# Shaping a minibinder against ribosomal protein L7Ae

The target was ribosomal protein L7Ae from Bacillota, a member of a well-known family of RNA-binding proteins. The site on it comprised one face of a helix, the loop and strand that follow, and part of a later helix.

Target sequence, possibly one domain of the full protein: MQDRILALLGIAARAGKIVSGGFSAEEAVRSRKARLVIIAKDAKNNTIKKFTDKCSFYKIPVCFYGSKDTLGHAVGREDRACVAVTDRGLAESIERLFEDLGKGGCDGNENQ

Starting minibinder, 88 residues long: METEEEREERYVREILEKYGKNVTVEPRAFYSDDDKKYGANLRVIKNGIAYFDIGLDLEELSPEDRSYEEAERRAKRLYKKYMELRKQ

Here is the predicted structure of the unmutated complex.
Amino acid sequence: MQDRILALLGIAARAGKIVSGGFSAEEAVRSRKARLVIIAKDAKNNTIKKFTDKCSFYKIPVCFYGSKDTLGHAVGREDRACVAVTDRGLAESIERLFEDLGKGGCDGNENQ
Amino acid sequence: METEEEREERYVREILEKYGKNVTVEPRAFYSDDDKKYGANLRVIKNGIAYFDIGLDLEELSPEDRSYEEAERRAKRLYKKYMELRKQ
Repeated sequence: MQDRILALLGIAARAGKIVSGGFSAEEAVRSRKARLVIIAKDAKNNTIKKFTDKCSFYKIPVCFYGSKDTLGHAVGREDRACVAVTDRGLAESIERLFEDLGKGGCDGNENQ
Repeated sequence: METEEEREERYVREILEKYGKNVTVEPRAFYSDDDKKYGANLRVIKNGIAYFDIGLDLEELSPEDRSYEEAERRAKRLYKKYMELRKQ
């Protein structure tokens, strides 16, 4: 079975609705073009803090999923610690997939 | 006129109304270097996604927190209120 979240990220990337890379993703959050930010579970702590703080300020939802390698490959790039989805509809579709994963479960992010 | 405490309570009640009790809530202090502002909120985690869509730090009634420590104290105060109201 194919990873549906990563597949949808690939679709979003081909539609030009993904911004990745540290500066570009920060700019997408700051300008409120970002509708959902996904942080790799193996991202460094300073990257996690930077994006969660910025998303807190600009009120952009954030989640942790995959790895730098799997996020990068999904969006057609090398390792990516962070990707921003810039289309509202695609972001909502990804959120629904997280809802399906979370049925009966807990969140999968670190709190520290 | 709404006091700071009443605004904080209203904020917590809005979170309870929107997200209910079946979520994880964590206090957060944060800093935006772009805007040079500290802030505090409750991080609502639902299905692995953290939401911040109900904000406190945009209100003209609140004095700006001038340090991470002030923001952290506010975050803890919000969380205490959340735990109190959640038990109703």

Every structure and every effect on binding described here came from computer prediction, and none was measured.

In the starting model, the binder's first strand lay against the target helix carrying Asp53, Ser56 and Phe57. Its third strand ran beside target Pro61 to Cys63, with a backbone hydrogen bond between binder Ala50 and target Val62. Each mutant was made from, and compared with, the parent sequence, meaning the best design up to that point. All changes were in the binder.

## The third strand and its flanking loops

N47L/G55D replaced binder Asn47, which rested against target Glu99, and Gly55, which grazed target Lys59. The predicted verdict was sharply reduced binding. The mutant could not be placed reliably on the target. Leucine may be a poor neighbor for glutamate, or the fourth strand may need glycine's small size, but the changes were not tested separately.

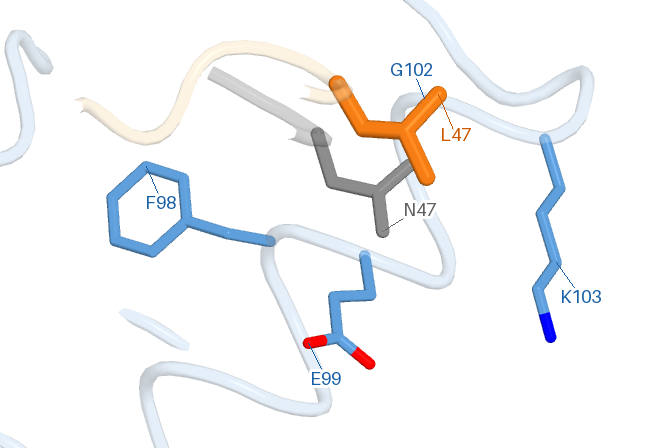
N47L near target Phe98, Glu99 and Lys103, with the old side chain in gray, the new one in orange and target residues in blue. In every panel, a dashed line is a polar contact in that particular model; only those that persist from model to model count as bonds in the text.

I49K/D53K put lysines at binder Ile49, nestled against target Cys63, Glu95 and Phe98, and binder Asp53, which brushed target Lys59. The pair made predicted binding much weaker, leaving no dependable model of the complex. Burying a charge in a largely nonpolar patch is usually costly, and the second lysine may have been repelled by target Lys59.

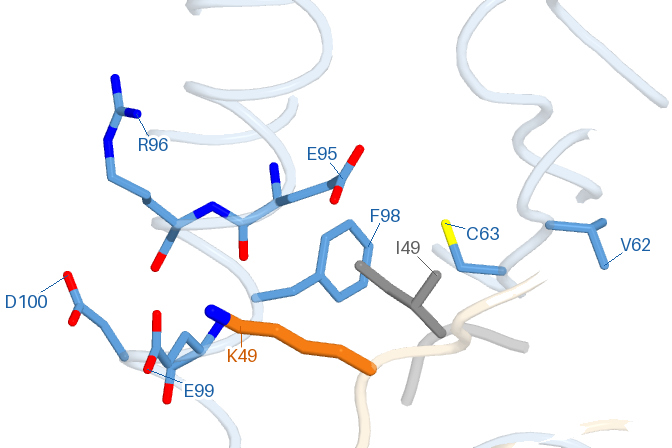
I49K laid onto the parent's pose, with target Cys63, Glu95 and Phe98.

F30T/F52W changed two binder rings: Phe30 lay on target Asp53, Ser56 and Phe57, and Phe52 on target Cys55, Ser56 and Val62. Per the model, binding moved downward from the parent sequence. The new contacts were uncertain, but threonine may have covered too little of the helix, or tryptophan may have needed too much room.

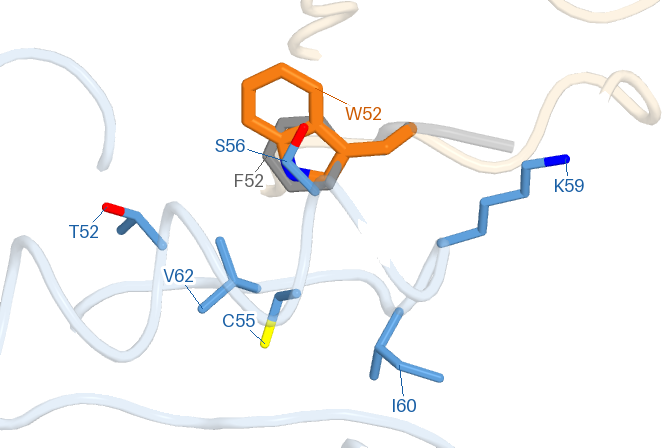
F52W beside target Cys55, Ser56 and Val62.

Y51F/F52Y removed a hydroxyl from binder Tyr51, which leaned on target Pro61 and hydrogen-bonded to Glu95, and added one to binder Phe52, beside target Val62. The computed verdict was reduced binding, with no trustworthy arrangement of the chains. Phenylalanine cannot make that hydrogen bond, although either change could have been responsible.

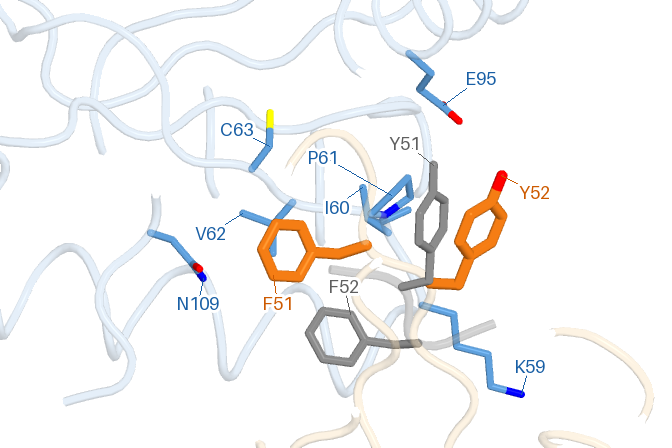
Y51F/F52Y laid onto the parent's pose, with target Pro61, Val62 and Glu95.

I49V trimmed a single carbon from the binder side chain touching target Cys63, Glu95 and Phe98. It made modelled binding weaker and the binder's placement uncertain. Since valine is also nonpolar and branched, the result suggested that filling this patch mattered as well as matching its chemistry.

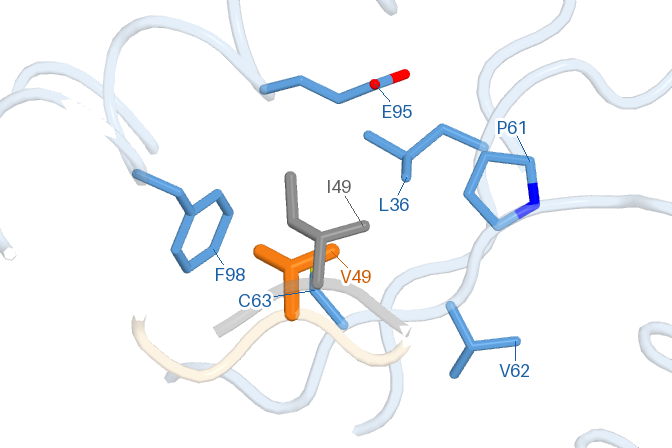
I49V with target Leu36, Cys63, Glu95 and Phe98.

## The rim of the site

I45H altered binder Ile45, a second-strand residue with no consistent target contact. Relative to the parent sequence, predicted binding fell. No reliable complex emerged, and the contacts offered no explanation, though a polar ring might have disturbed the binder's own sheet.

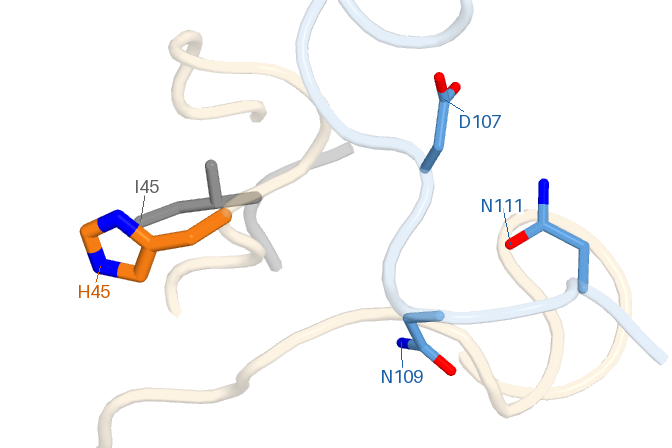
I45H with target Asp107, Asn109 and Asn111.

T24I/D34A changed binder Thr24, which had no lasting partner on the target, and Asp34, which formed salt bridges with target Arg30 and Lys54. The model's verdict was reduced binding, with the geometry unresolved. Losing an acid beside these basic residues was a plausible cause, but T24I could not be excluded.

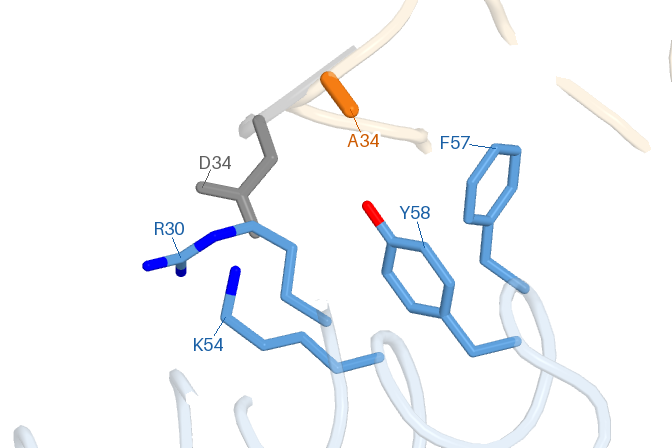
D34A near target Arg30, Lys54, Phe57 and Tyr58.

D53N/Y68H affected two glancing contacts, binder Asp53 with target Lys59 and binder Tyr68 with target Lys49. The changes made expected binding weaker, and new contacts could not be assigned. Neutralizing the aspartate may have removed some attraction to the lysine, although such light contacts were thin evidence.

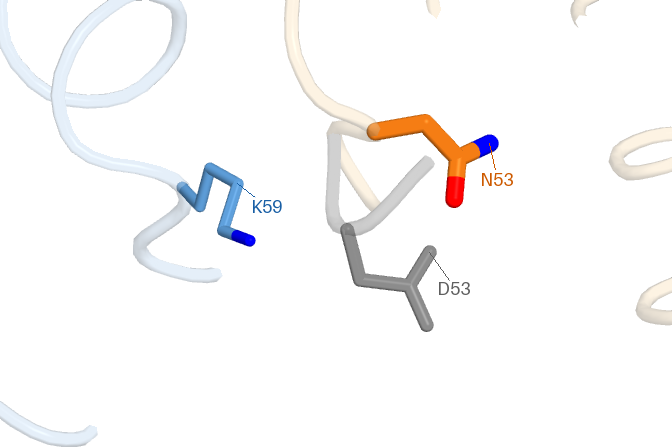
D53N beside target Lys59.

## The aromatic pair and its surroundings

Y51W enlarged the binder ring that sat on target Pro61 and hydrogen-bonded to Glu95. Per the model, binding dropped steeply, and the mutant had no well-defined position. Tryptophan can donate a hydrogen bond too, but its shape probably could not reproduce tyrosine's fit.

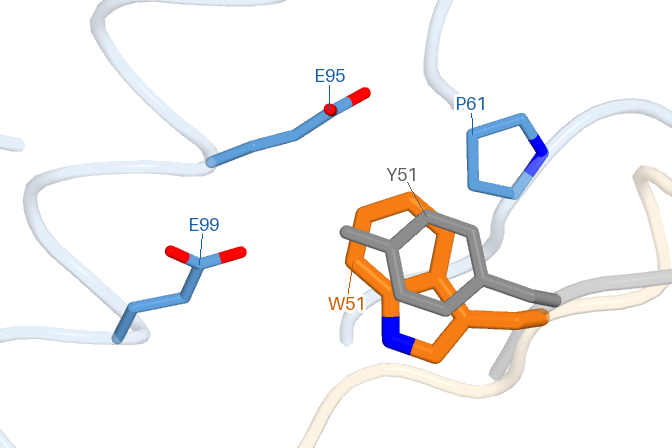
Y51W with target Pro61, Glu95 and Glu99.

F52L/L58F took the ring from binder Phe52, against target Cys55, Ser56 and Val62, and gave one to binder Leu58, which lacked a regular target contact. The predicted verdict was greatly reduced binding. With no credible complex to inspect, either a poorer fit at position 52 or a disturbed loop at 58 remained possible.

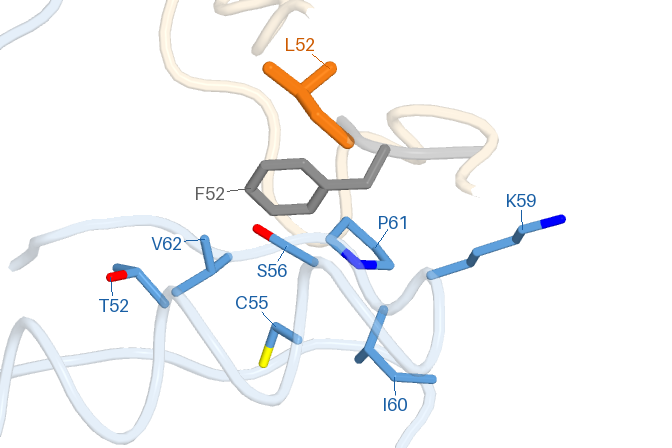
F52L laid onto the parent's pose, with target Cys55, Ser56 and Val62.

D57Y replaced a binder loop aspartate that did not consistently touch the target. It made computed binding far weaker and left the docking in doubt. The contacts did not explain this; perhaps the aspartate helped to shape its loop.

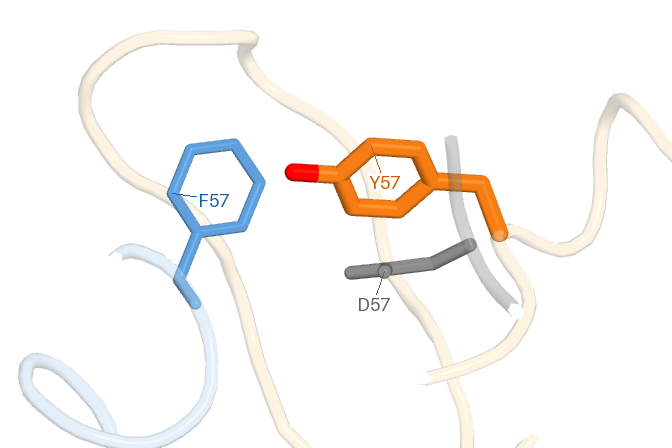
D57Y laid onto the parent's pose, with target Phe57.

Y51L exchanged binder Tyr51, the partner of target Pro61 and Glu95, for an aliphatic residue. Modelled binding moved far below that of the parent sequence, without a convincing placement. Nonpolar character alone was apparently no substitute for a flat ring tipped with a hydroxyl.

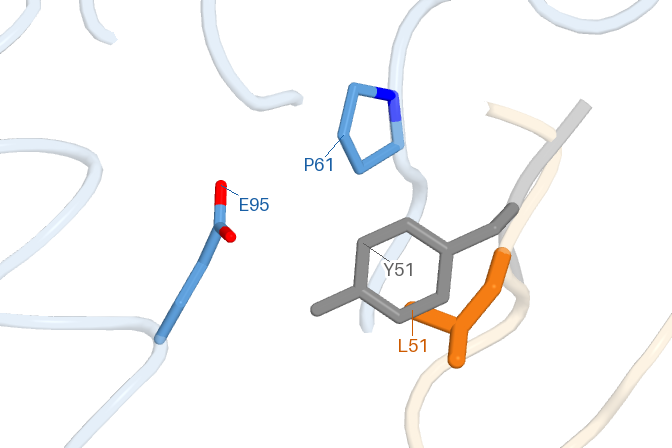
Y51L next to target Pro61 and Glu95.

D53W put a large ring in place of binder Asp53, which only skimmed target Lys59. The predicted verdict was reduced binding, and where the tryptophan lay was unclear. Like lysine and asparagine before it, tryptophan removed a negative charge near the target lysine, which may have been a cost shared by all three.

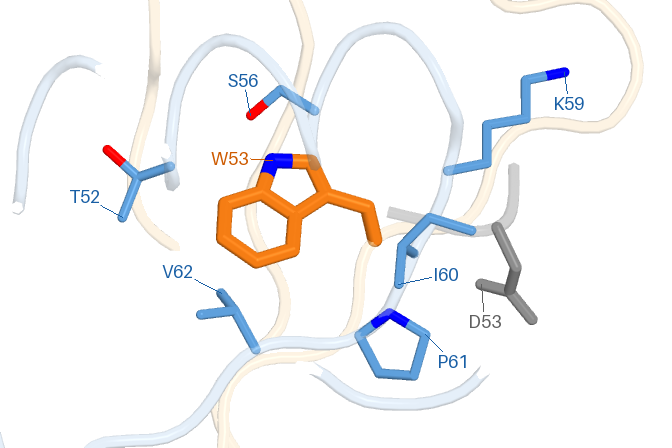
D53W laid onto the parent's pose, with target Ser56, Lys59 and Pro61.

E26Y/Y51E changed binder Glu26, which had no persistent target contact, along with binder Tyr51, on target Pro61 and Glu95. The pair made computed binding much weaker. The new interface could not be read, but glutamate would give up the ring and could repel target Glu95. The share due to E26Y was unknown.

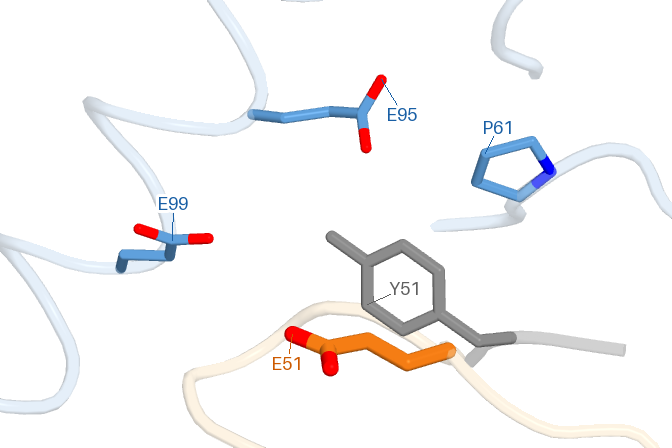
Y51E with target Pro61, Glu95 and Glu99.

## The second strand and second helix

I45L swapped binder Ile45, without a regular partner on the target, for its isomer. Per the model, binding moved downward, and the complex was again poorly defined. Target contacts did not account for this. Neither leucine nor histidine branches at the first side-chain carbon as isoleucine does, so both may have been less suited to the strand.

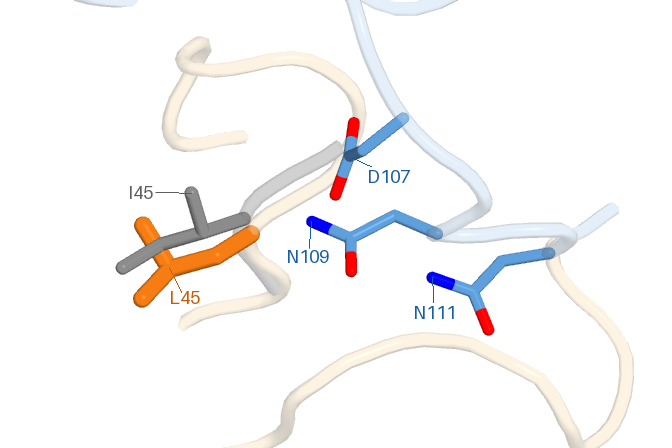
I45L with target Asp107, Asn109 and Asn111.

R43V/L85A shortened binder Arg43, in the second strand, and Leu85, near the end of the second helix. Neither had a sustained contact with the target. The predicted verdict was greatly improved binding, and this mutant replaced the starting design as the parent sequence.

Val43 and Ala85 made no consistent target contacts either, but the binder shifted its position on the target. The benefit was therefore probably indirect. Valine favors strands and might have steadied the sheet that presents the binding residues, while alanine might have altered how the helix settled against the rest of the binder. Because the changes came together, neither could be credited alone.

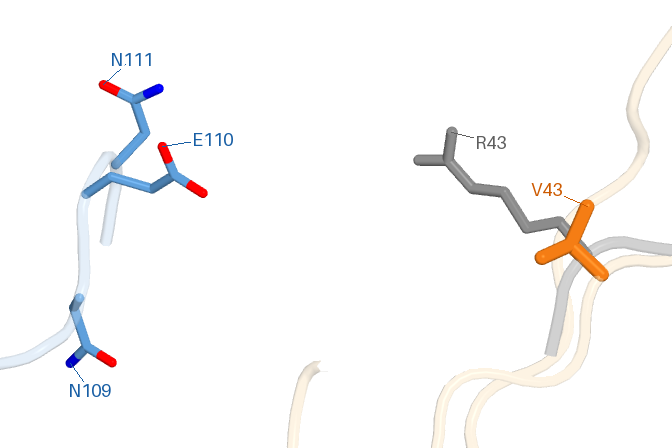
R43V with target Asn109, Glu110 and Asn111.

Y68P replaced binder Tyr68, which in the new parent sequence hydrogen-bonded to target Lys49. It made modelled binding little different and was not carried forward. The proline had no lasting contact with the target, suggesting that the lost hydrogen bond had contributed little. Proline often disrupts helices, but it seemed to be tolerated at this point in the second helix.

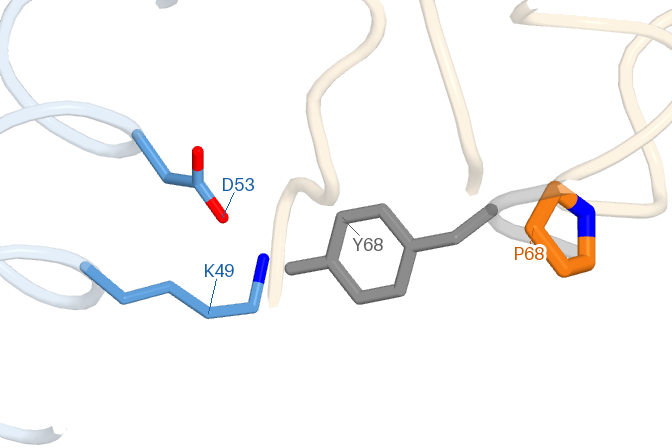
Y68P near target Lys49 and Asp53.

## The face against the target helix

A29Y enlarged binder Ala29, a first-strand residue with no regular target contact, between the interface residues Arg28 and Phe30. Relative to the parent sequence, predicted binding rose steeply. The change was kept alongside R43V/L85A.

Tyr29 did not engage the target itself, but contacts elsewhere were rearranged. Binder Tyr31 gained a backbone hydrogen bond to target Lys49, and binder Asp35 formed a salt bridge with target Lys54 as binder Asp33 lost its own. Other differences looked less helpful: binder Arg28 lost its hydrogen bond to target Thr52, and binder Asp34 gave up its salt bridge with target Arg30 and came close to the like charge of target Glu26. This mixed exchange did not clearly explain so large a gain. Side chains alternate sides along a strand, so the tyrosine may have supported the binding face from behind.

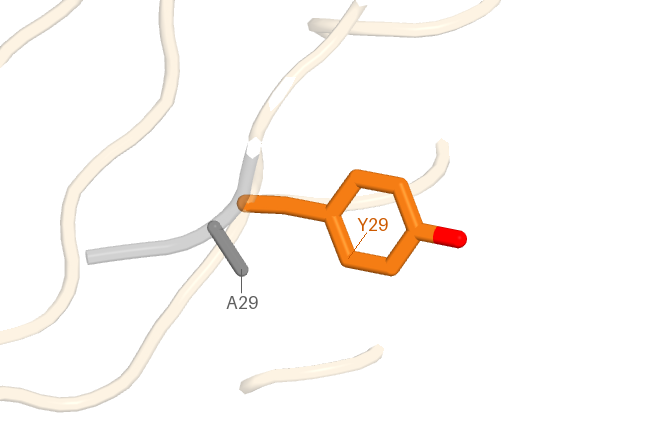
A29Y, with no target residue close enough to be drawn.

Y38H/F52Y changed binder Tyr38, in slight contact with target Phe57, and added a hydroxyl to binder Phe52, against target Cys55, Ser56 and Val62. The computed verdict was sharply reduced binding, and the parent sequence was retained.

Tyr52 still lay against the same target residues, while His38 had no consistent partner. Binder Asp34 regained its salt bridge with target Arg30, but the links from binder Tyr31 to target Lys49 and from binder Asp35 to target Lys54 disappeared. Both mutants containing F52Y fared worse in the predictions, hinting that a hydroxyl was unwelcome here, although each carried a second change that could have been responsible.

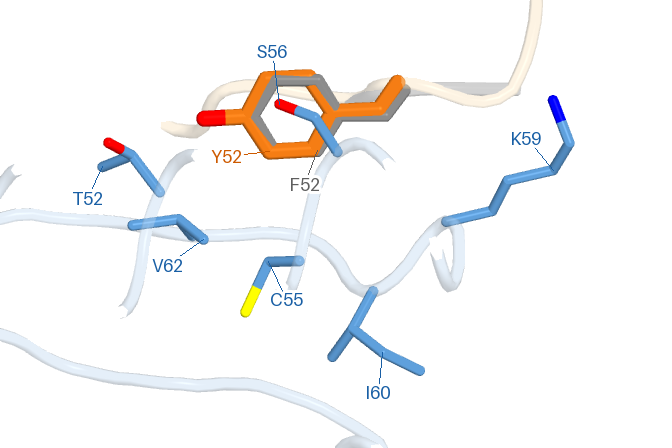
F52Y beside target Cys55, Ser56 and Val62.

## The whole interface

The best design overall was A29Y/R43V/L85A. It was predicted to bind far better than the starting minibinder, and its interface was modelled with confidence.

Final sequence: METEEEREERYVREILEKYGKNVTVEPRYFYSDDDKKYGANLVVIKNGIAYFDIGLDLEELSPEDRSYEEAERRAKRLYKKYMEARKQ

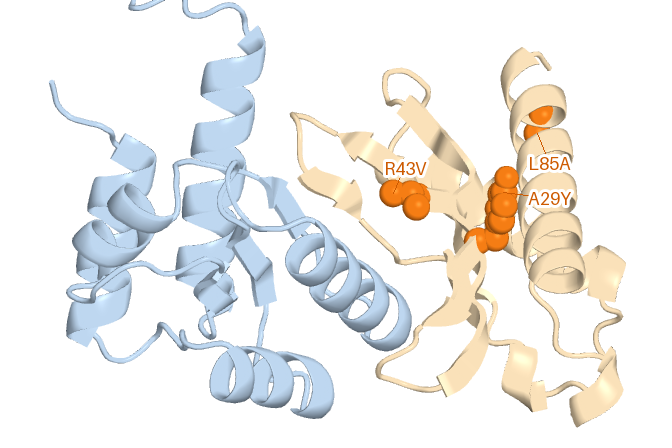
The final complex, with the target in pale blue, the binder in pale orange and the A29Y/R43V/L85A side chains as orange spheres.

The predictions favored a binder that paired its backbone with target Val62 through Ala50 and surrounded that bond with closely fitting side chains. Binder position 49 was best served by isoleucine against target Cys63 and Phe98, and position 51 by tyrosine, with its ring on target Pro61 and a hydrogen bond to Glu95. Phenylalanines at binder positions 30 and 52 covered the target helix around Ser56, though these were only ever changed in double mutants. At the rim, the favored design matched charges, with binder Arg28 facing target Asp53 and binder Asp34 and Asp35 facing target Lys54.

The predictions argued against shrinking, enlarging or charging the central residues, and against replacing binder Ile45, Asp53 or Asp57 merely because they touched the target little. The predicted gains came from positions without direct contacts: a tyrosine at 29, and a valine at 43 together with an alanine at 85. For this target, the models favored preserving the contact residues and adjusting the scaffold that held them.